Interviewer: How can a binder cover exposed hydrophobic side chains while satisfying the glutamates, arginines and histidines around them? That is the problem at this site on endoribonuclease YbeY from Candidatus Kaiserbacteria bacterium.

The target is: MKGLTIRNLTRQAVLGSLFVKASKKILPSWEVSLVFIGEVRAKRLNKELRGKTYTPNVLSYALNEKHGEIFICPKSAEKQASEFGLSLRDFMLLLFIHGLLHLKGYRHGTTMERYERKVLTQIVGT

The starting nanobody is: QVQLVESGGGLVQPGGSLRLSCAASGFGLSMPSMYWVRQAPGKGPEWLSHMAAFPDIIKYTDSVKGRFTISRDNAKNTLYLQMNSLKPDDTAVYYCVARFFYDPYLRYWGQGTQVTVSS

Predicted structure:
């Protein structure tokens, strides 16, 4: 099944339409699962998937070809958003864009950064 | 790989000025949060100035507000700290620091540049 599926396992309200726009723009032919999770589950997943012990704000991994999963921790994101000059809404969208670009095959660097800024600006108009 | 290299430090008399540079490589300056931090002898680090990526939000600690100006040149991939009206209390090693939005604990520090304000 192509497209974005969103599950929210937290009490944080999220606006799904922004994430749908990002998924269509970056990975239109993929099946993508976006799951919002709490800090305890985020920390556990980070250990299980990456061997890290801190609480992440975003995790992404490919399940198979053109099928990926992205986890976002709103509580972790909330602690950071203002440091980057973004609302929680826009910061979580940036985290999701980051996850999508990793699934698409980008690595950290100026090219990925340019696309992150471009896509964020196109969706939220800044 | 990500690197930050500070330069422009030196000896200056009270009331003088210096401009510090922080050359970045491996990433662009438009996405991370950028900081200037100093550490004086026998003291903990003092976070002086912050430039956020979205929008261009600039903050200063009270001790340098009005005297120091953070800026960047994206074409040269360089962060600057213009320091005016320097005082002996500004004597420290100055570092630039980068934080990336996708990892709450990832911080890159430069090697630092010494600023000494003395008669």
């Amino acid at each position: 099944m192509k497209g974005l599926t969103i599950r929210n396992l937290t009490r944080q309200a999220v606006l799904g339409s922004l994430f749908v726009k990002a998924s269509k723009k970056i990975l239109p032919s993929w099946e993508v699962s976006l799951v919002f999770i709490g800090e305890v589950r985020a920390k556990r997943l980070n250990k299980e998937l990456r061997g890290k012990t801190y609480t992440p704000n975003v995790l992404s991994y490919a399940l198979n070809e053109k099928h990926g999963e992205i986890f976002i921790c709103p509580k972790s994101a909330e602690k950071q958003a203002s440091e980057f000059g973004l609302s929680l809404r826009d910061f979580m969208l940036l985290l999701f864009i980051h996850g999508l670009l990793h699934l698409k095959g980008y690595r950290h660097g100026t090219t990925m950064e340019r696309y992150e800024r471009k896509v964020l600006t196109q969706i939220v108009g800044t | 790989q990500v690197q930050l290299v500070e330069s422009g430090g030196g000896l200056v008399q009270p009331g003088g000025s210096l401009r510090l540079s922080c050359a970045a490589s491996g990433f662009g300056l438009s996405m991370p949060s950028m900081y200037w931090v100093r550490q004086a002898p026998g003291k903990g680090p003092e976070w002086l100035s912050h430039m956020a990526a979205f929008p261009d939000i600039i903050k200063y600690t009270d001790s340098v507000k009005g005297r120091f100006t953070i800026s960047r040149d994206n074409a040269k991939n360089t962060l600057y700290l213009q320091m005016n009206s320097l005082k002996p209390d500004d004597t420290a090693v100055y570092y630039c620091v980068a934080r990336f939005f996708y990892d709450p604990y990832l911080r890159y520090w430069g090697q630092g540049t010494q600023v000494t304000v003395s008669s």

Designer: The structures and binding effects here are model predictions, so experiments might show something different. Numbering runs sequentially along each chain, without an antibody scheme. Each candidate is compared with its parent, the best design so far.

Interviewer: What does Phe54Leu do in the binder's CDR2?

Designer: It ranks lower. Phenylalanine lies against target Leu86, Leu94, Arg117 and Leu120, with a backbone hydrogen bond to Phe84. Leucine only grazes this patch, and binder Ala53 loses its bond to target Arg117.

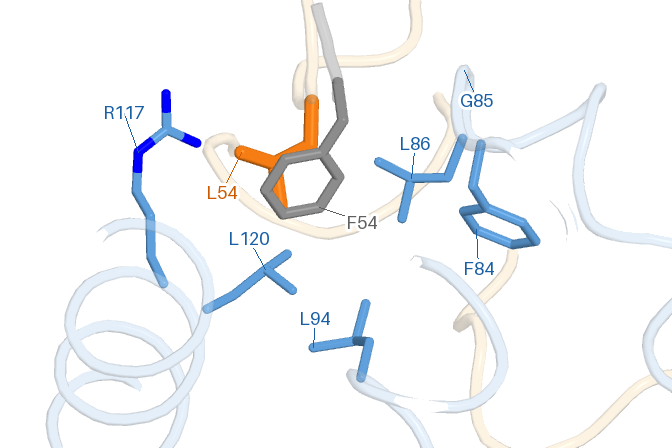
Phe54Leu near target Phe84, Leu86 and Arg117, with the old side chain gray, the new one orange and target residues blue. These views use one predicted model apiece and draw its polar contacts as dashes; some don't hold up in repeat predictions, and the text doesn't count them.

Interviewer: And Pro104Lys, in CDR3?

Designer: Predicted binding is weaker. Proline rests on target Pro56, Asn57 and Gln80, whereas lysine keeps only Gln80. The compact ring probably fits that loop better.

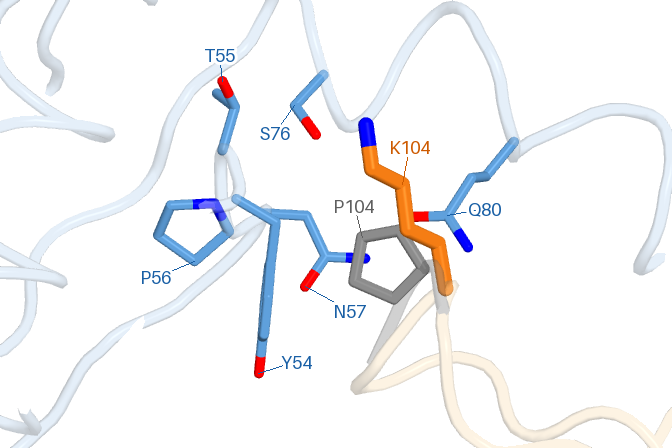
Pro104Lys beside target Pro56, Asn57 and Gln80.

Interviewer: What about Phe54Tyr + Phe100Leu?

Designer: A large predicted loss. Tyrosine gains a hydrogen bond to target Thr121 but gives up Leu94 and the Phe84 bond. Binder position 100, in CDR3, makes little contact either way, while binder Asp103 lets go of target Tyr54. The two mutations' effects cannot be separated.

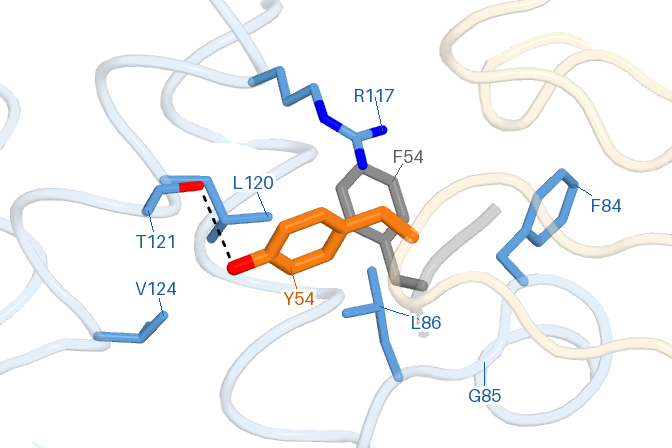
Phe54Tyr among target Leu86, Arg117, Leu120 and Thr121.

Interviewer: How does Phe54Gln + Ile57Ser fare?

Designer: The calculation disfavors it. Glutamine trades the ring's contacts for a hydrogen bond to the backbone of target Gly85, which binder position 57 only brushes before and after. Lost hydrophobic packing is a plausible cause, though neither mutation is isolated here.

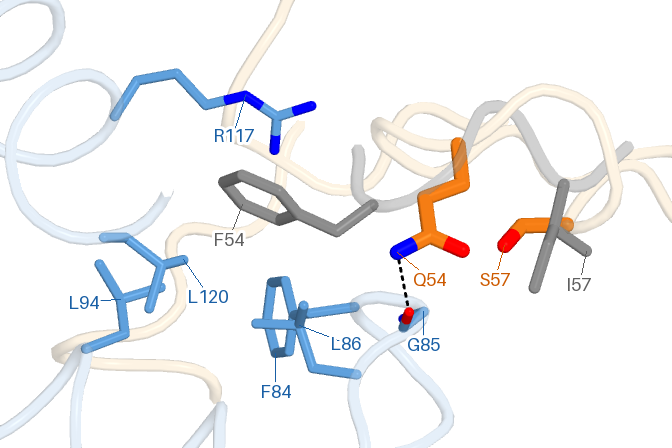
Phe54Gln + Ile57Ser near target Phe84, Gly85 and Leu86.

Interviewer: What happens with Tyr102Val in CDR3?

Designer: The modelled interaction gets much weaker. Tyrosine contacts target His98 and His108, hydrogen bonding to the latter. Valine keeps only His98, apparently too short to span both.

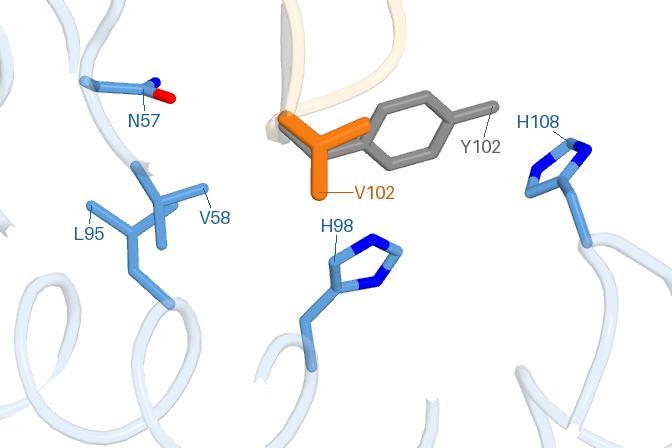
Tyr102Val beside target His98 and His108.

Interviewer: And Gly28Leu, in CDR1?

Designer: It ranks higher and becomes the parent. The backbone hydrogen bond to target Glu113 stays, and the new side chain settles against Thr110, Glu113 and Arg114. Even charged residues offer nonpolar carbon along their stems, and covering it probably outweighs the packing lost at binder Met31 and Tyr35.

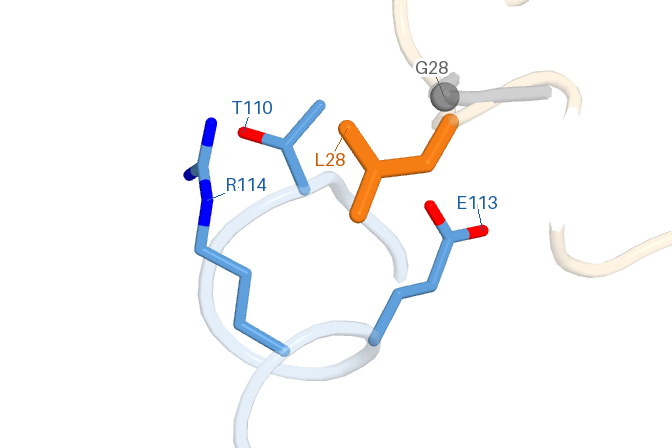
Gly28Leu beside target Thr110, Glu113 and Arg114.

Interviewer: What does Phe54Gln do alone on this parent?

Designer: Predicted binding is far weaker. The Phe84 backbone bond and the packing across the target's leucines and Arg117 give way to glancing contacts. A polar amide seems a poor substitute for the ring.

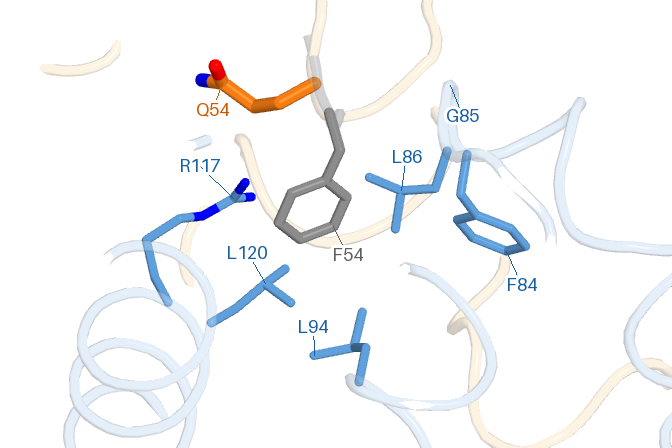
Phe54Gln among target Leu86, Leu94, Arg117 and Leu120.

Interviewer: And Phe54Leu + Tyr105Pro?

Designer: That candidate ranks far lower. Leucine retains packing only with target Leu86 and Arg117, while proline in CDR3 still meets target Tyr54. The thinner CDR2 contact echoes the earlier leucine result, but proline may contribute too.

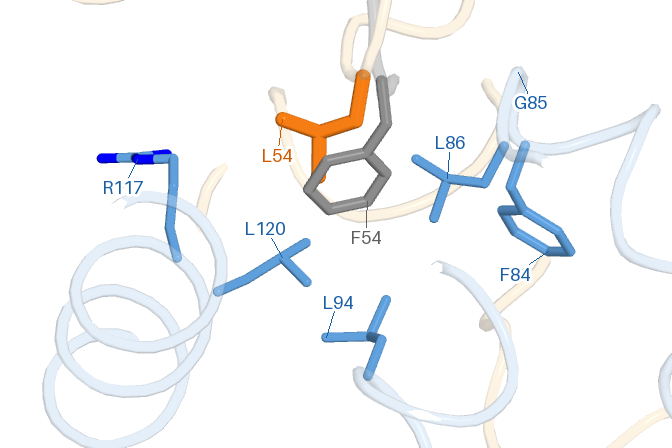
Phe54Leu near target Leu86, Leu94 and Arg117.

Interviewer: What about Met31Arg in CDR1?

Designer: It is strongly disfavored by the calculation. Methionine lies against target Glu113 and Arg117. The prediction cannot place the arginine reliably, so repulsion from Arg117 is only a guess.

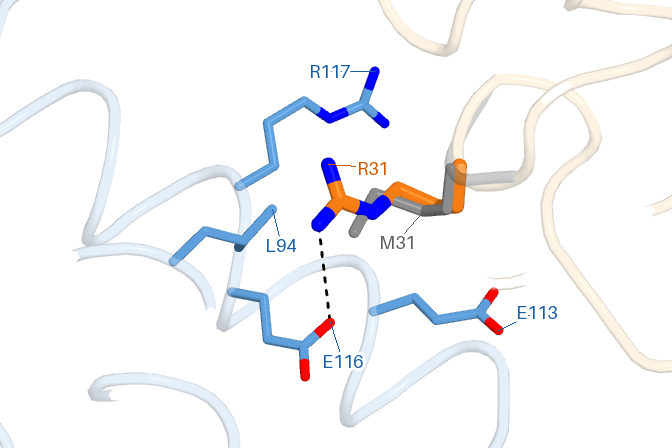
Met31Arg near target Glu113, Glu116 and Arg117.

Interviewer: How does Phe100Pro + Tyr105Gly do?

Designer: A predicted gain, and both mutations join Leu28 in the parent. Position 100 still only skims target Phe84, and glycine gives up most contact with target Tyr54. Elsewhere, binder Tyr35 regains packing with target Glu83, and binder Phe54 loses it with target Phe84. These contacts do not explain the gain; either mutation might help CDR3 take a suitable shape.

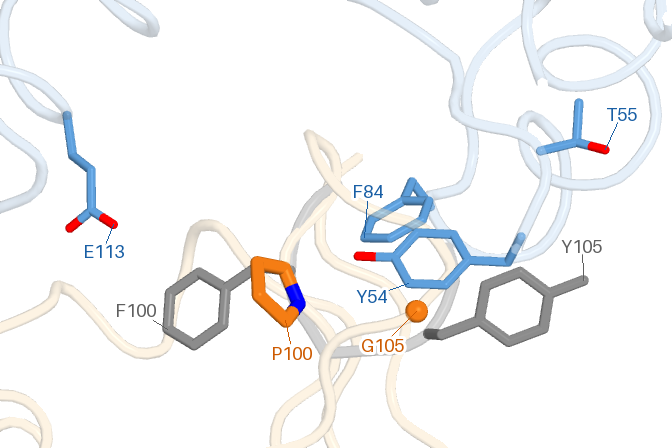
Phe100Pro + Tyr105Gly with target Tyr54, Phe84 and Glu113.

Interviewer: What does Phe101Ile do in that loop?

Designer: It ranks much lower. Phenylalanine nestles among target Phe84, Phe91, Leu94, Leu95, His98 and Glu116. Isoleucine keeps the backbone bond to Asn57 but reaches only the two phenylalanines, presumably underfilling the pocket. Binder Tyr102 also shifts away from target His108.

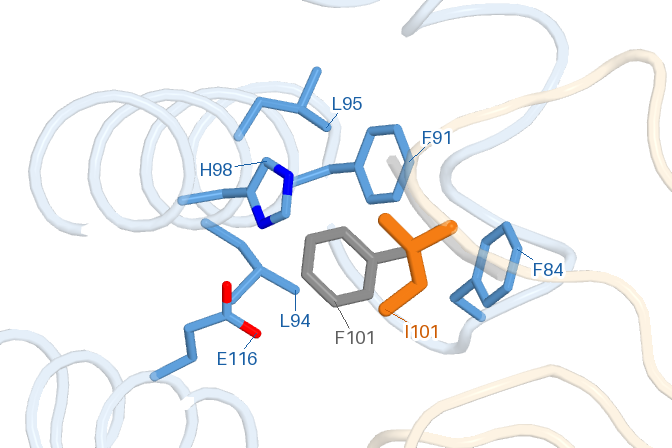
Phe101Ile among target Phe84, Phe91, Leu94 and His98.

Interviewer: And Tyr102His?

Designer: Predicted binding is about the same, so the parent stays. Histidine touches both target His98 and His108 without tyrosine's hydrogen bond. Taken with valine, this suggests that a ring spanning both matters more than the bond.

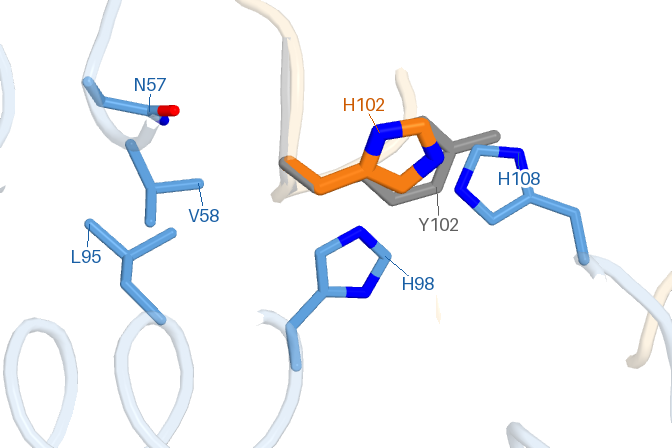
Tyr102His beside target His98 and His108.

Interviewer: What about Asp103Lys next door?

Designer: The modelled interaction gets weaker. Aspartate forms a salt bridge with target Arg50 and a hydrogen bond with Tyr54. Lysine keeps only packing against Tyr54, and its positive charge probably suits Arg50 poorly. Binder Tyr102 also loses its bond to target His108.

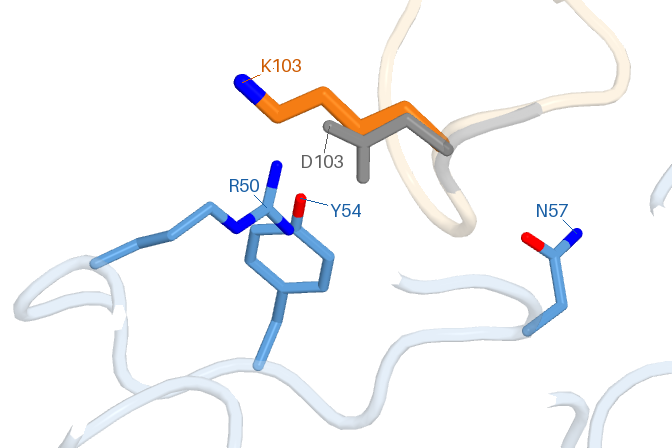
Asp103Lys near target Arg50, Tyr54 and Asn57.

Interviewer: How does Ser33Ala + Ile57Ser compare?

Designer: It brings a large predicted loss. Alanine in CDR1 loses serine's hydrogen bond to the target Glu83 backbone and its contact with Phe84, while position 57 drifts from target Gly85. Binder Phe101 also shifts, leaving target Asn57, Phe84 and Phe91 for His108 and Glu113. Ser33 may help seat that ring, but the pair leaves this unproven.

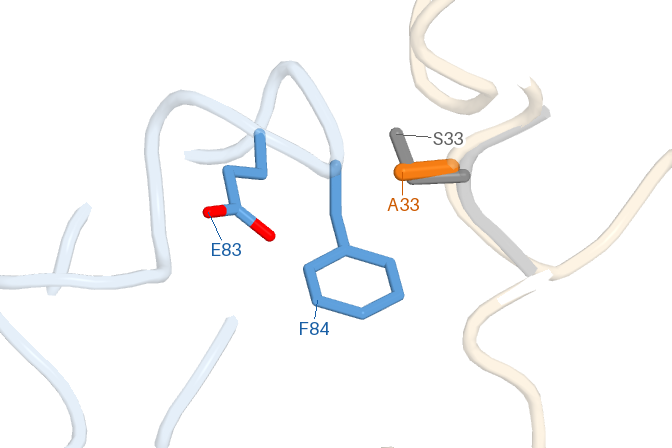
Ser33Ala beside target Glu83 and Phe84.

Interviewer: And Tyr35Val + Phe101Tyr?

Designer: The calculation strongly disfavors them. Valine in CDR1 loses the hydrogen bond and packing with target Glu83. The new Tyr101 bonds to target His98 and Glu116 but loses Leu95. The cost could come from releasing Glu83, burying a hydroxyl, or both.

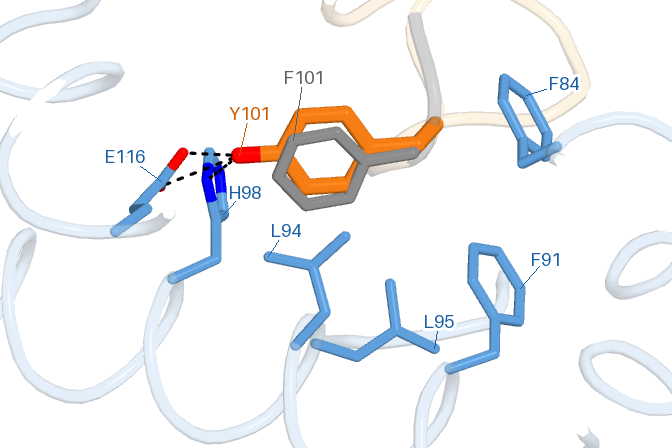
Phe101Tyr among target Leu95, His98 and Glu116.

Interviewer: What happens with Ser33Val + Phe54Met?

Designer: It ranks lower. Valine preserves packing but has no hydroxyl for the target Glu83 backbone, and binder His50 loses its bond there too. Methionine packs only against target Leu86, and its backbone bond moves from Phe84 to Gly85. Either mutation could be responsible.

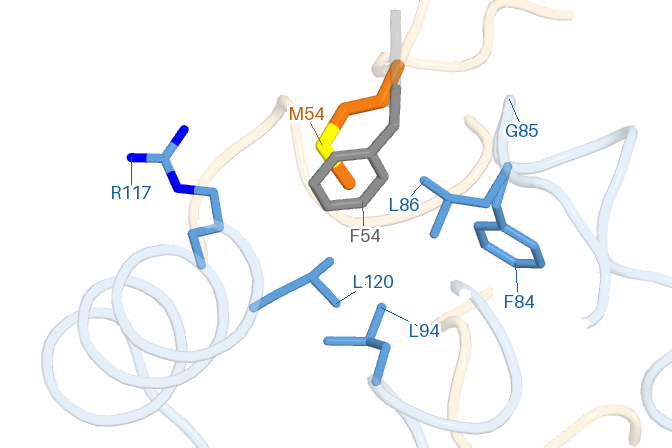
Phe54Met near target Phe84, Gly85 and Leu86.

Interviewer: Which design comes out best overall?

Designer: Gly28Leu + Phe100Pro + Tyr105Gly, which ranks far higher than the start and has a confidently predicted interface.

Its sequence is: QVQLVESGGGLVQPGGSLRLSCAASGFLLSMPSMYWVRQAPGKGPEWLSHMAAFPDIIKYTDSVKGRFTISRDNAKNTLYLQMNSLKPDDTAVYYCVARPFYDPGLRYWGQGTQVTVSS

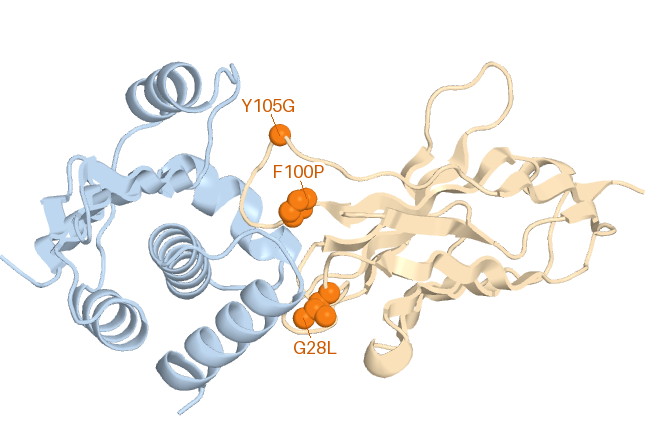
The whole final complex, with the target pale blue, the binder pale orange and side chains that differ from the start as orange spheres.

Interviewer: So what does this target want from a binder?

Designer: The predictions favor phenylalanines at binder positions 54 and 101, one covering the patch around target Leu86 and Leu120, the other filling the pocket by Phe91 and Leu95. They also favor leucine at 28 against the target helix, tyrosine or histidine at 102 across the two histidines, aspartate at 103 facing target Arg50, and proline at 104. Binder Pro100 and Gly105 are favored as a pair, despite making little contact.

Binder Ser33, Tyr35, His50 and Arg99 form a polar network around target Glu83 that looks worth keeping, although no candidate tests it in isolation. The calculations argue against smaller or more polar replacements for the two phenylalanines, a short side chain at 102, and positive residues in place of binder Met31, Asp103 or Pro104.